The starting design is an 82-residue helical minibinder that lays its third helix across the strands and loops of its target, the UPF0235 protein DIC42_00480 from Alphaproteobacteria. Structures and outcomes alike are computed, so every binding effect is a prediction rather than a measurement.

Target sequence: MLFCPPLKDMPIKETLDGVILYIKVTPNAVKNKIGSIEAGQFHTTLKIFIQEPAVDGKANKAVIHFLQNLFNCPKNAISIQSGQLQRAKSVLITGFNAKDIIKKII

Starting design: YSPSERELYERMTRLIIEYKNLIREFRERGNRGGIRELREMFRALERIVEEVRGQLPEEQAEELQDMFEEFKVYFDENVRNQ

Computed backbone of the complex, before any changes:
Amino acid sequence: MLFCPPLKDMPIKETLDGVILYIKVTPNAVKNKIGSIEAGQFHTTLKIFIQEPAVDGKANKAVIHFLQNLFNCPKNAISIQSGQLQRAKSVLITGFNAKDIIKKII
Amino acid sequence: YSPSERELYERMTRLIIEYKNLIREFRERGNRGGIRELREMFRALERIVEEVRGQLPEEQAEELQDMFEEFKVYFDENVRNQ
Repeated sequence: MLFCPPLKDMPIKETLDGVILYIKVTPNAVKNKIGSIEAGQFHTTLKIFIQEPAVDGKANKAVIHFLQNLFNCPKNAISIQSGQLQRAKSVLITGFNAKDIIKKII
Repeated sequence: YSPSERELYERMTRLIIEYKNLIREFRERGNRGGIRELREMFRALERIVEEVRGQLPEEQAEELQDMFEEFKVYFDENVRNQ
């Protein structure tokens, strides 16, 4: 069966608590940066490049810090909801609506 | 009968999709009943994926890992975090 990903969908989901952002982290990158929005098997994802290695939570801390700077939000506004030990993650961002998030990742 | 590496990969992706369908049915029942069984099935699937990845060429093994990681996010969102 050919899986047809939702190419027009943004890598987000609105929830009662905030906005979930779906990411795939590439560690050991030259720079911290946002990459492309890509289709996946279950949801669309945003590629994020992080300089830190994927060991002992270093990449996770770097991801949170990078997103805090991108959205200019306090530390407690961003938390990893799933995928702490893997590259594909979901991140909860509080205090923003979907439009605010989309504006920063396009 | 020993399936080709491509058949093995395709069977694993179909299995993951079947688990997605079971989770969707759980949600349609209003998250009632079977959560322990879904968690046990997830752990079993995790072990199977790890084993099968070792039997696949590098590219298919990476693709399977990527798909499983997306599935874990889906599982956590729809089962564990409920």

Acidic side chains on helix 3 pair with the target's Lys13, Lys24 and Arg87, while residues from helices 1 and 3 gather around its Phe42. Each variant mutates the binder and is compared with the reference, the best design so far.

## Variant 1

Glu62Arg/Met67Arg/Val73Glu/Arg80Glu is predicted to be strongly detrimental, and no reliable binding pose emerges. Arg62 puts a positive charge where glutamate paired with the target's Arg87, and Glu73 puts a negative one where valine packed against the target's Tyr22, Ser82 and Lys89. Either could be costly.

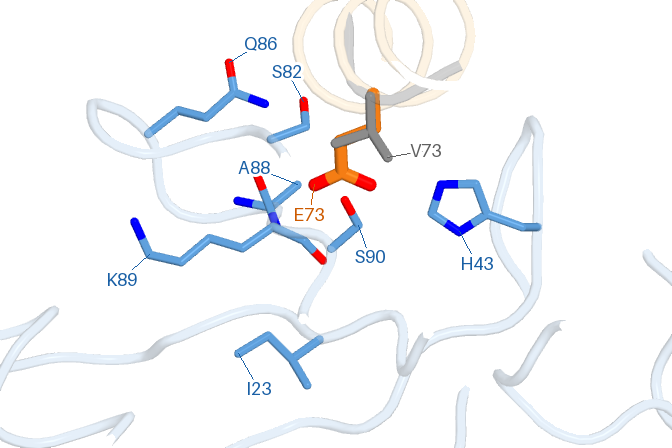
Val73Glu overlaid on the reference pose near target His43, Ser82 and Lys89, with the old side chain gray, the new one orange and target residues blue. These views use one predicted model apiece and draw its polar contacts as dashes; a bond that most other predictions lack is treated as absent in the text.

## Variant 2

The computed outcome of Arg36Pro/Glu70Asp/Tyr74Phe is a large loss of binding. Glu70 had hydrogen-bonded to the backbone of the target's Gln41 and Phe42, and Tyr74 had leaned on Phe42; Arg36, in helix 2, had no lasting contact. With the variant's placement uncertain, the cause remains open.

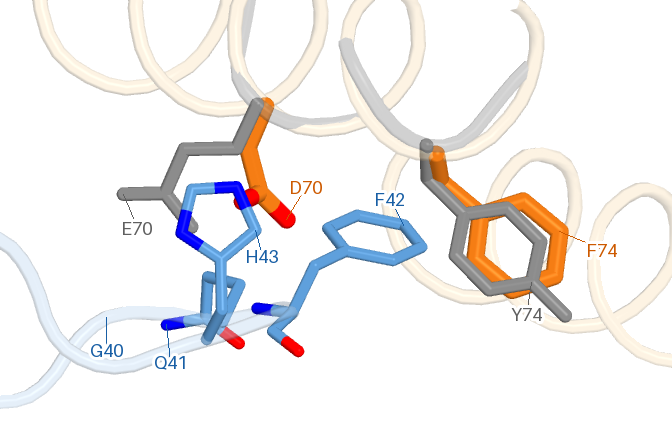
Glu70Asp/Tyr74Phe overlaid on the reference pose near target Gln41 and Phe42.

## Variant 3

With Asp66Trp/Glu69Tyr/Phe71Gln, predicted binding falls sharply, leaving no dependable pose. Aromatic rings replace the carboxylates that paired with the target's Lys24 and Arg87, and a polar amide replaces a ring resting on its Phe42. Both charge pairing and nonpolar packing probably suffer.

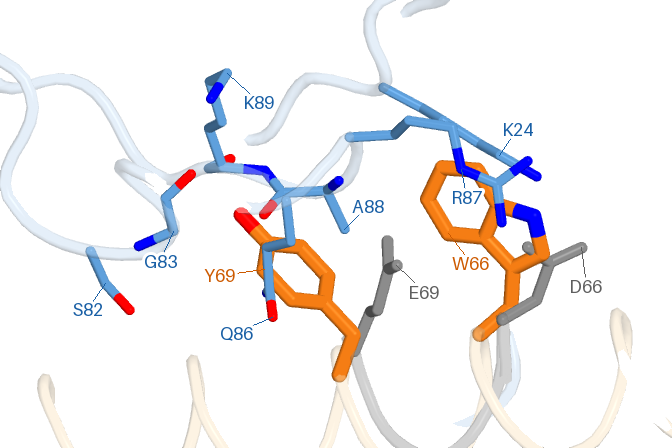
Asp66Trp/Glu69Tyr overlaid on the reference pose near target Lys24, Gln86 and Arg87.

## Variant 4

Lys20Ala/Ile35Val/Glu70Asp/Tyr74Phe represents a predicted gain and becomes the reference. The shorter Asp70 trades backbone hydrogen bonds for a salt bridge to the target's Lys24. Ala20, Asp70 and Phe74 all still touch the target's Phe42, while Val35 lies outside the interface.

The mutations at 70 and 74 also appeared in variant 2, so their effect evidently depends on context. Perhaps trimming Lys20 lets Phe42 settle more comfortably, but no mutation is tested alone.

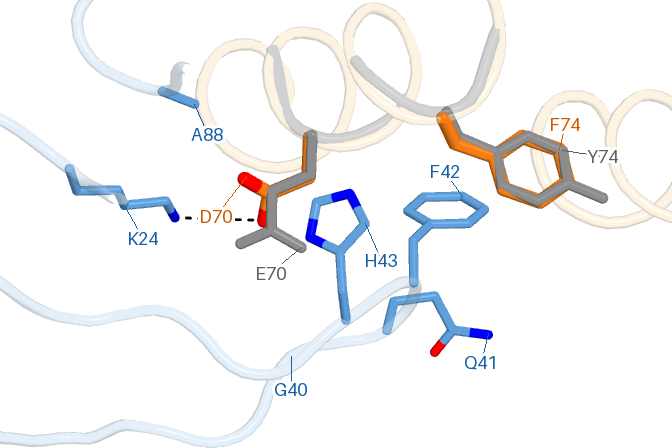
Glu70Asp/Tyr74Phe beside target Lys24, Gln41 and Phe42.

## Variant 5

Asp66Glu/Val73Leu/Asp76Gln is modelled as highly detrimental, with no trustworthy pose. Asp66 now only grazes the target, but Val73 nestles among its Tyr22, His43, Ala88 and Lys89, and Asp76 hydrogen-bonds to its Ser82. Longer side chains may fit these close quarters poorly.

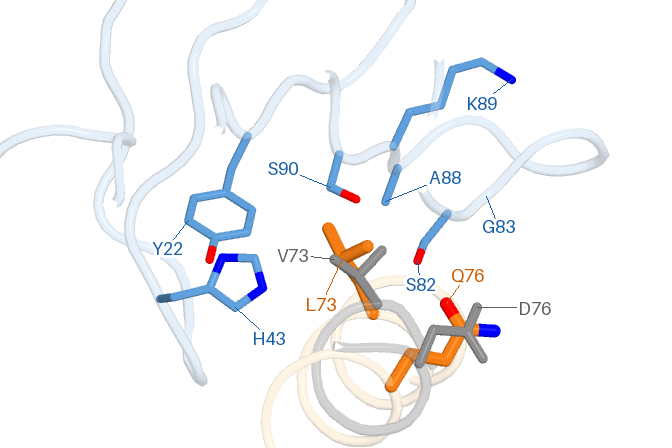
Val73Leu/Asp76Gln beside target Tyr22, Ser82 and Lys89.

## Variant 6

The expected result of Phe71Tyr/Phe74Thr/Asp76Met is a steep loss of binding, and the pose is unresolved. Both phenylalanines had packed against the target's Phe42, and threonine offers much less surface. Methionine is also a poor substitute for aspartate as a hydrogen-bond partner of the target's Ser82.

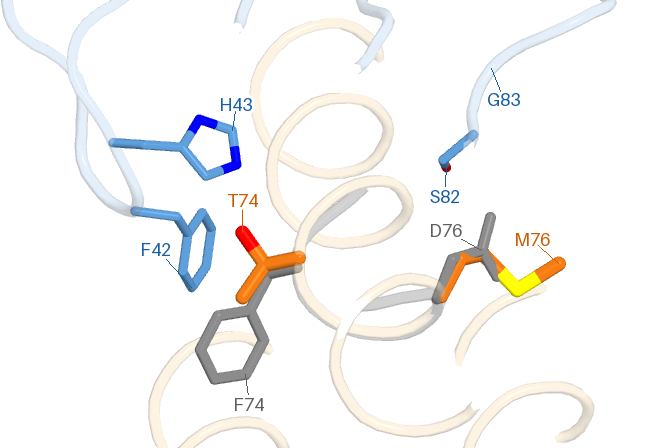
Asp76Met/Phe74Thr overlaid on the reference pose near target Phe42 and Ser82.

## Variant 7

Under Val73Ser/Phe74Asn/Asp76Asn/Glu77Arg, computed binding drops steeply and no convincing pose remains. Two nonpolar packing residues become polar. Glu77, which paired with the target's Lys13 and hydrogen-bonded to its Tyr22, turns positive and would plausibly repel that lysine.

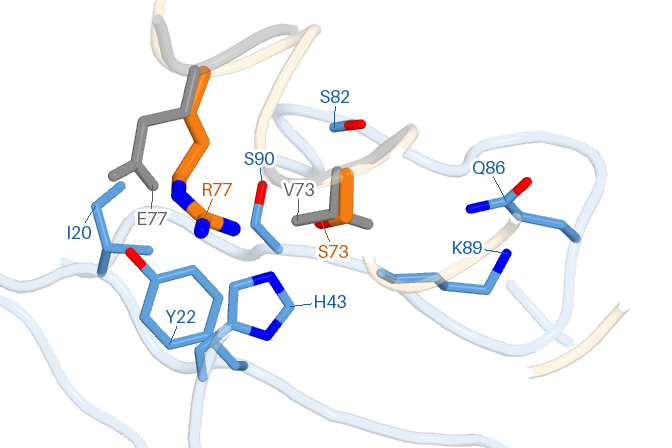
Val73Ser/Glu77Arg overlaid on the reference pose near target Tyr22, His43 and Lys89.

## Variant 8

Ala20Met/Glu69Asp/Phe74Gln/Asn81Ala amounts to a major predicted loss, without a settled pose. Beside the target's Phe42, it adds bulk at 20 and removes the ring at 74. It also shortens Glu69, which reached the backbone of the target's Arg87 and Ala88, and removes Asn81's hydrogen bond to the backbone of target Gln81. Any of these may contribute.

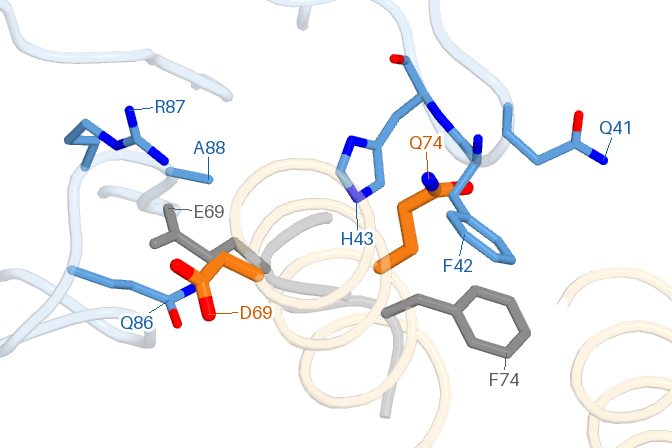
Phe74Gln/Glu69Asp overlaid on the reference pose near target Phe42, Gln86 and Arg87.

## Variant 9

Glu69Ala/Lys72Pro/Val73Leu/Asn81Val is predicted to be very harmful, and its placement is uncertain. Alanine cannot reproduce Glu69's salt bridge to the target's Arg87. Proline, replacing a lysine that lay against the target's Gln86, lacks a backbone amide hydrogen and may distort the main binding helix.

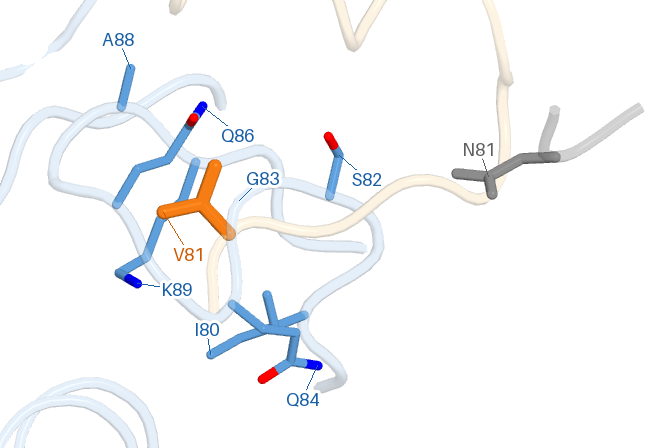
Asn81Val overlaid on the reference pose near target Ile80, Ser82 and Gly83.

## Variant 10

The modelled outcome of Glu28Ala/Arg36Pro/Arg39Lys is a gain in binding, and it becomes the reference. These positions in helices 1 and 2 make no persistent target contact before or after, so contacts do not explain the gain. With Pro36 added, the reference now holds every mutation of variant 2, underlining the importance of context.

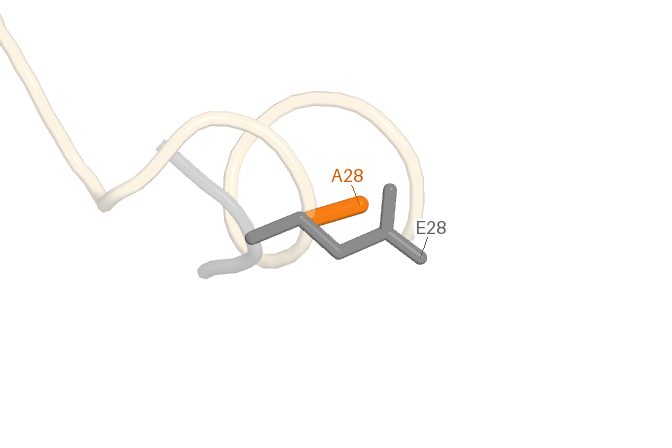
Glu28Ala, with no target residue close enough to be drawn.

## Variant 11

With Ile17Phe/Glu62Tyr/Glu69Asp/Arg80Leu, predicted binding goes down markedly. Position 17 shifts from the target's Gln41 to its Phe42, and position 80 stays clear. Tyr62 offers the target's Arg87 a hydrogen bond in place of a salt bridge. Asp69 still holds the target's Gln86 but loses Arg87 and Ala88, suggesting that glutamate's extra methylene supplies necessary reach.

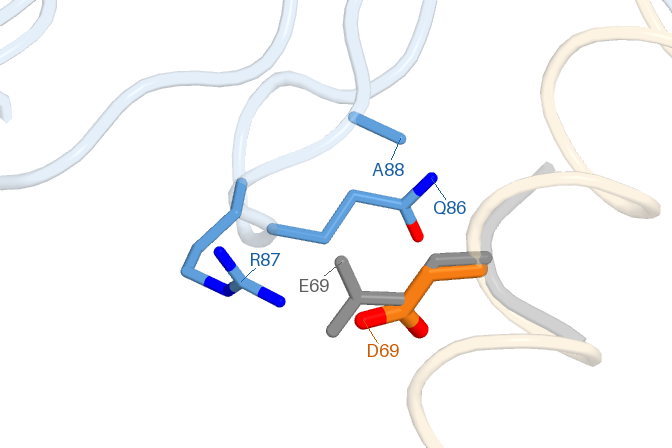
Glu69Asp beside target Gln86, Arg87 and Ala88.

## Variant 12

Tyr9Leu/Met67Tyr/Lys72Ser counts as a large predicted loss. Yet Tyr67 hydrogen-bonds to the target's Gln41, which methionine merely brushed, and Ser72 replaces packing on its Gln86 with a hydrogen bond. Position 9 stays off the interface, and Glu77 stops packing against the target's Tyr22. The contacts explain little here, and added hydrogen bonds do not guarantee improvement.

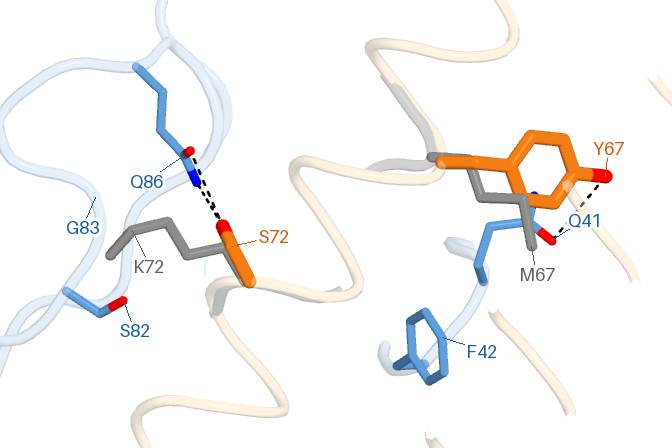
Lys72Ser/Met67Tyr beside target Gln41, Phe42 and Gln86.

## Variant 13

Asp66Glu/Met67Arg/Phe71Gly is computed to be severely detrimental, with no reliable pose. Asp66, here paired with the target's Arg87, keeps its charge, but Arg67 adds a positive one nearby. Glycine removes a ring from the target's Phe42 and may also loosen helix 3.

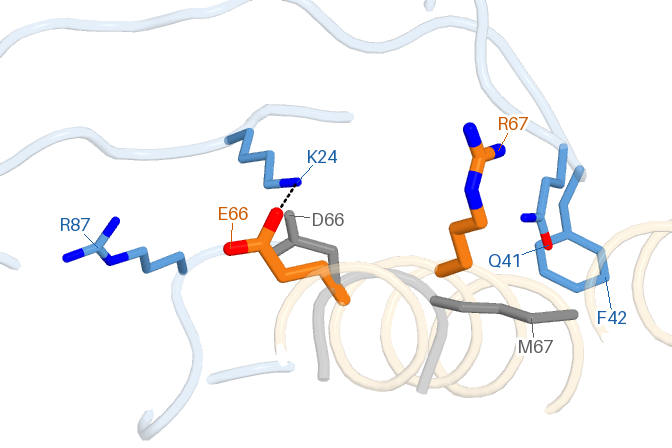
Met67Arg/Asp66Glu beside target Lys24, Gln41 and Arg87.

## Variant 14

The predicted consequence of Glu62Ser/Phe74Ile/Arg80Ser is a heavy loss of binding, with the pose in doubt. Arg80 had no stable contact, but Ser62 cannot keep the salt bridge to the target's Arg87. Branched isoleucine, though nonpolar, may not match a flat ring against the target's Phe42.

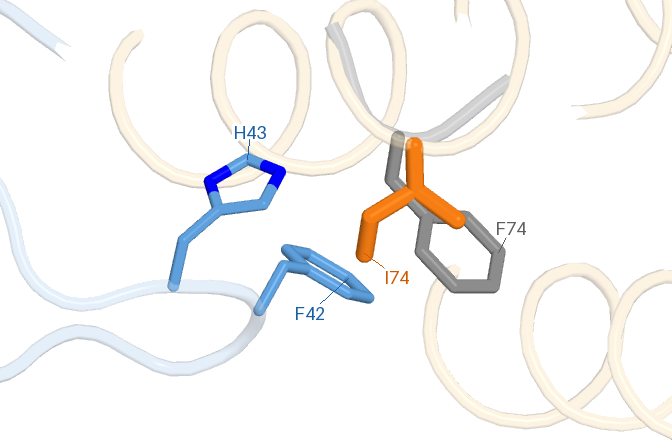
Phe74Ile overlaid on the reference pose near target Phe42 and His43.

## Variant 15

With Ile17Thr/Glu69Asp/Val73Leu, expected binding goes down. Thr17 hydrogen-bonds to the target's Gln41, but Asp69 again falls short of its Arg87 and Ala88, and Leu73 loses touch with its Tyr22 and His43. The salt bridge from Glu62 to Arg87 also disappears. Apparently even conservative substitutions can unsettle this surface.

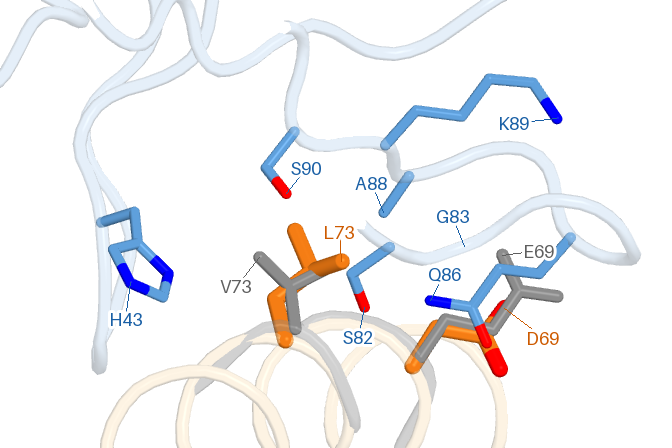
Val73Leu/Glu69Asp beside target His43, Gln86 and Ala88.

## Variant 16

Glu62Asp/Lys72Ser/Asn81Leu represents a predicted gain and becomes the reference. Asp62 preserves the salt bridge to the target's Arg87, Ser72 hydrogen-bonds to its Gln86, and Leu81 packs against its Gln81 where asparagine bonded to the backbone. Ser72 formed the same bond in variant 12, so that bond alone does not ensure a gain.

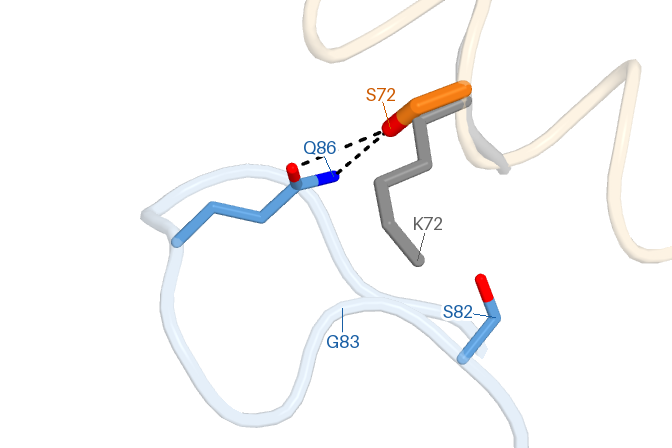
Lys72Ser beside target Ser82, Gly83 and Gln86.

## Variant 17

Ile16Leu/Ala20Tyr/Asp62Gln/Asp76Tyr is modelled as strongly detrimental and yields no credible pose. Positions 16 and 20 both touched the target's Phe42, which a tyrosine at 20 may crowd. The other mutations remove the carboxylates that engaged the target's Arg87 and Ser82.

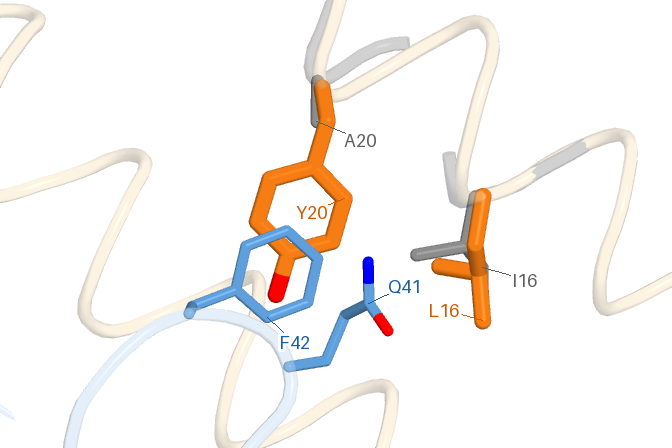
Ala20Tyr/Ile16Leu overlaid on the reference pose near target Gln41 and Phe42.

## The resulting design

The best design is variant 16, which also carries the mutations of variants 4 and 10. It is predicted to bind far better than the start, with a confidently modelled interface.

Final design: YSPSERELYERMTRLIIEYANLIREFRARGNRGGVPELKEMFRALERIVEEVRGQLPEEQADELQDMFEDFSVFFDENVRLQ

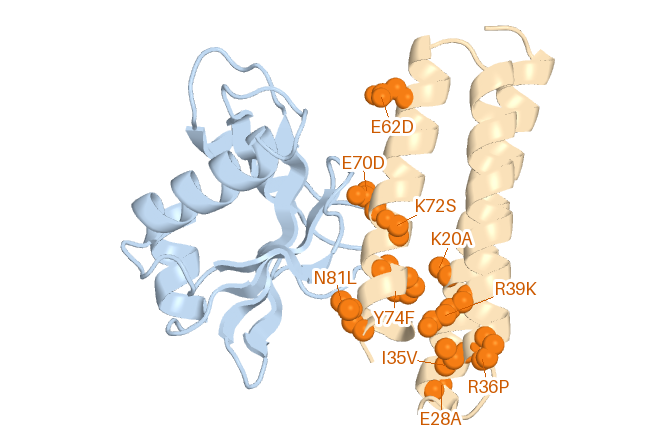
The final complex, with the target pale blue, the binder pale orange and side chains that differ from the start as orange spheres.

Because mutations came in groups, individual preferences are inferences. The predictions favor a nonpolar cradle for the target's Phe42, made from the binder's Ile16, a small Ala20 and aromatic rings at 71 and 74. They favor acids facing the target's basic residues: Asp62 and a full-length Glu69 for Arg87, Asp66 and Asp70 for Lys24, and Glu77 for Lys13. Compact Val73 suits the patch formed by the target's Tyr22, His43, Ala88 and Lys89, while Asp76 suits its Ser82. Ser72 and Leu81 are compatible with the target's Gln86 and Gln81.

The predictions discourage neutralizing or reversing those acids, shortening Glu69, enlarging positions 20 or 73, giving up either aromatic ring, and placing proline or glycine within helix 3.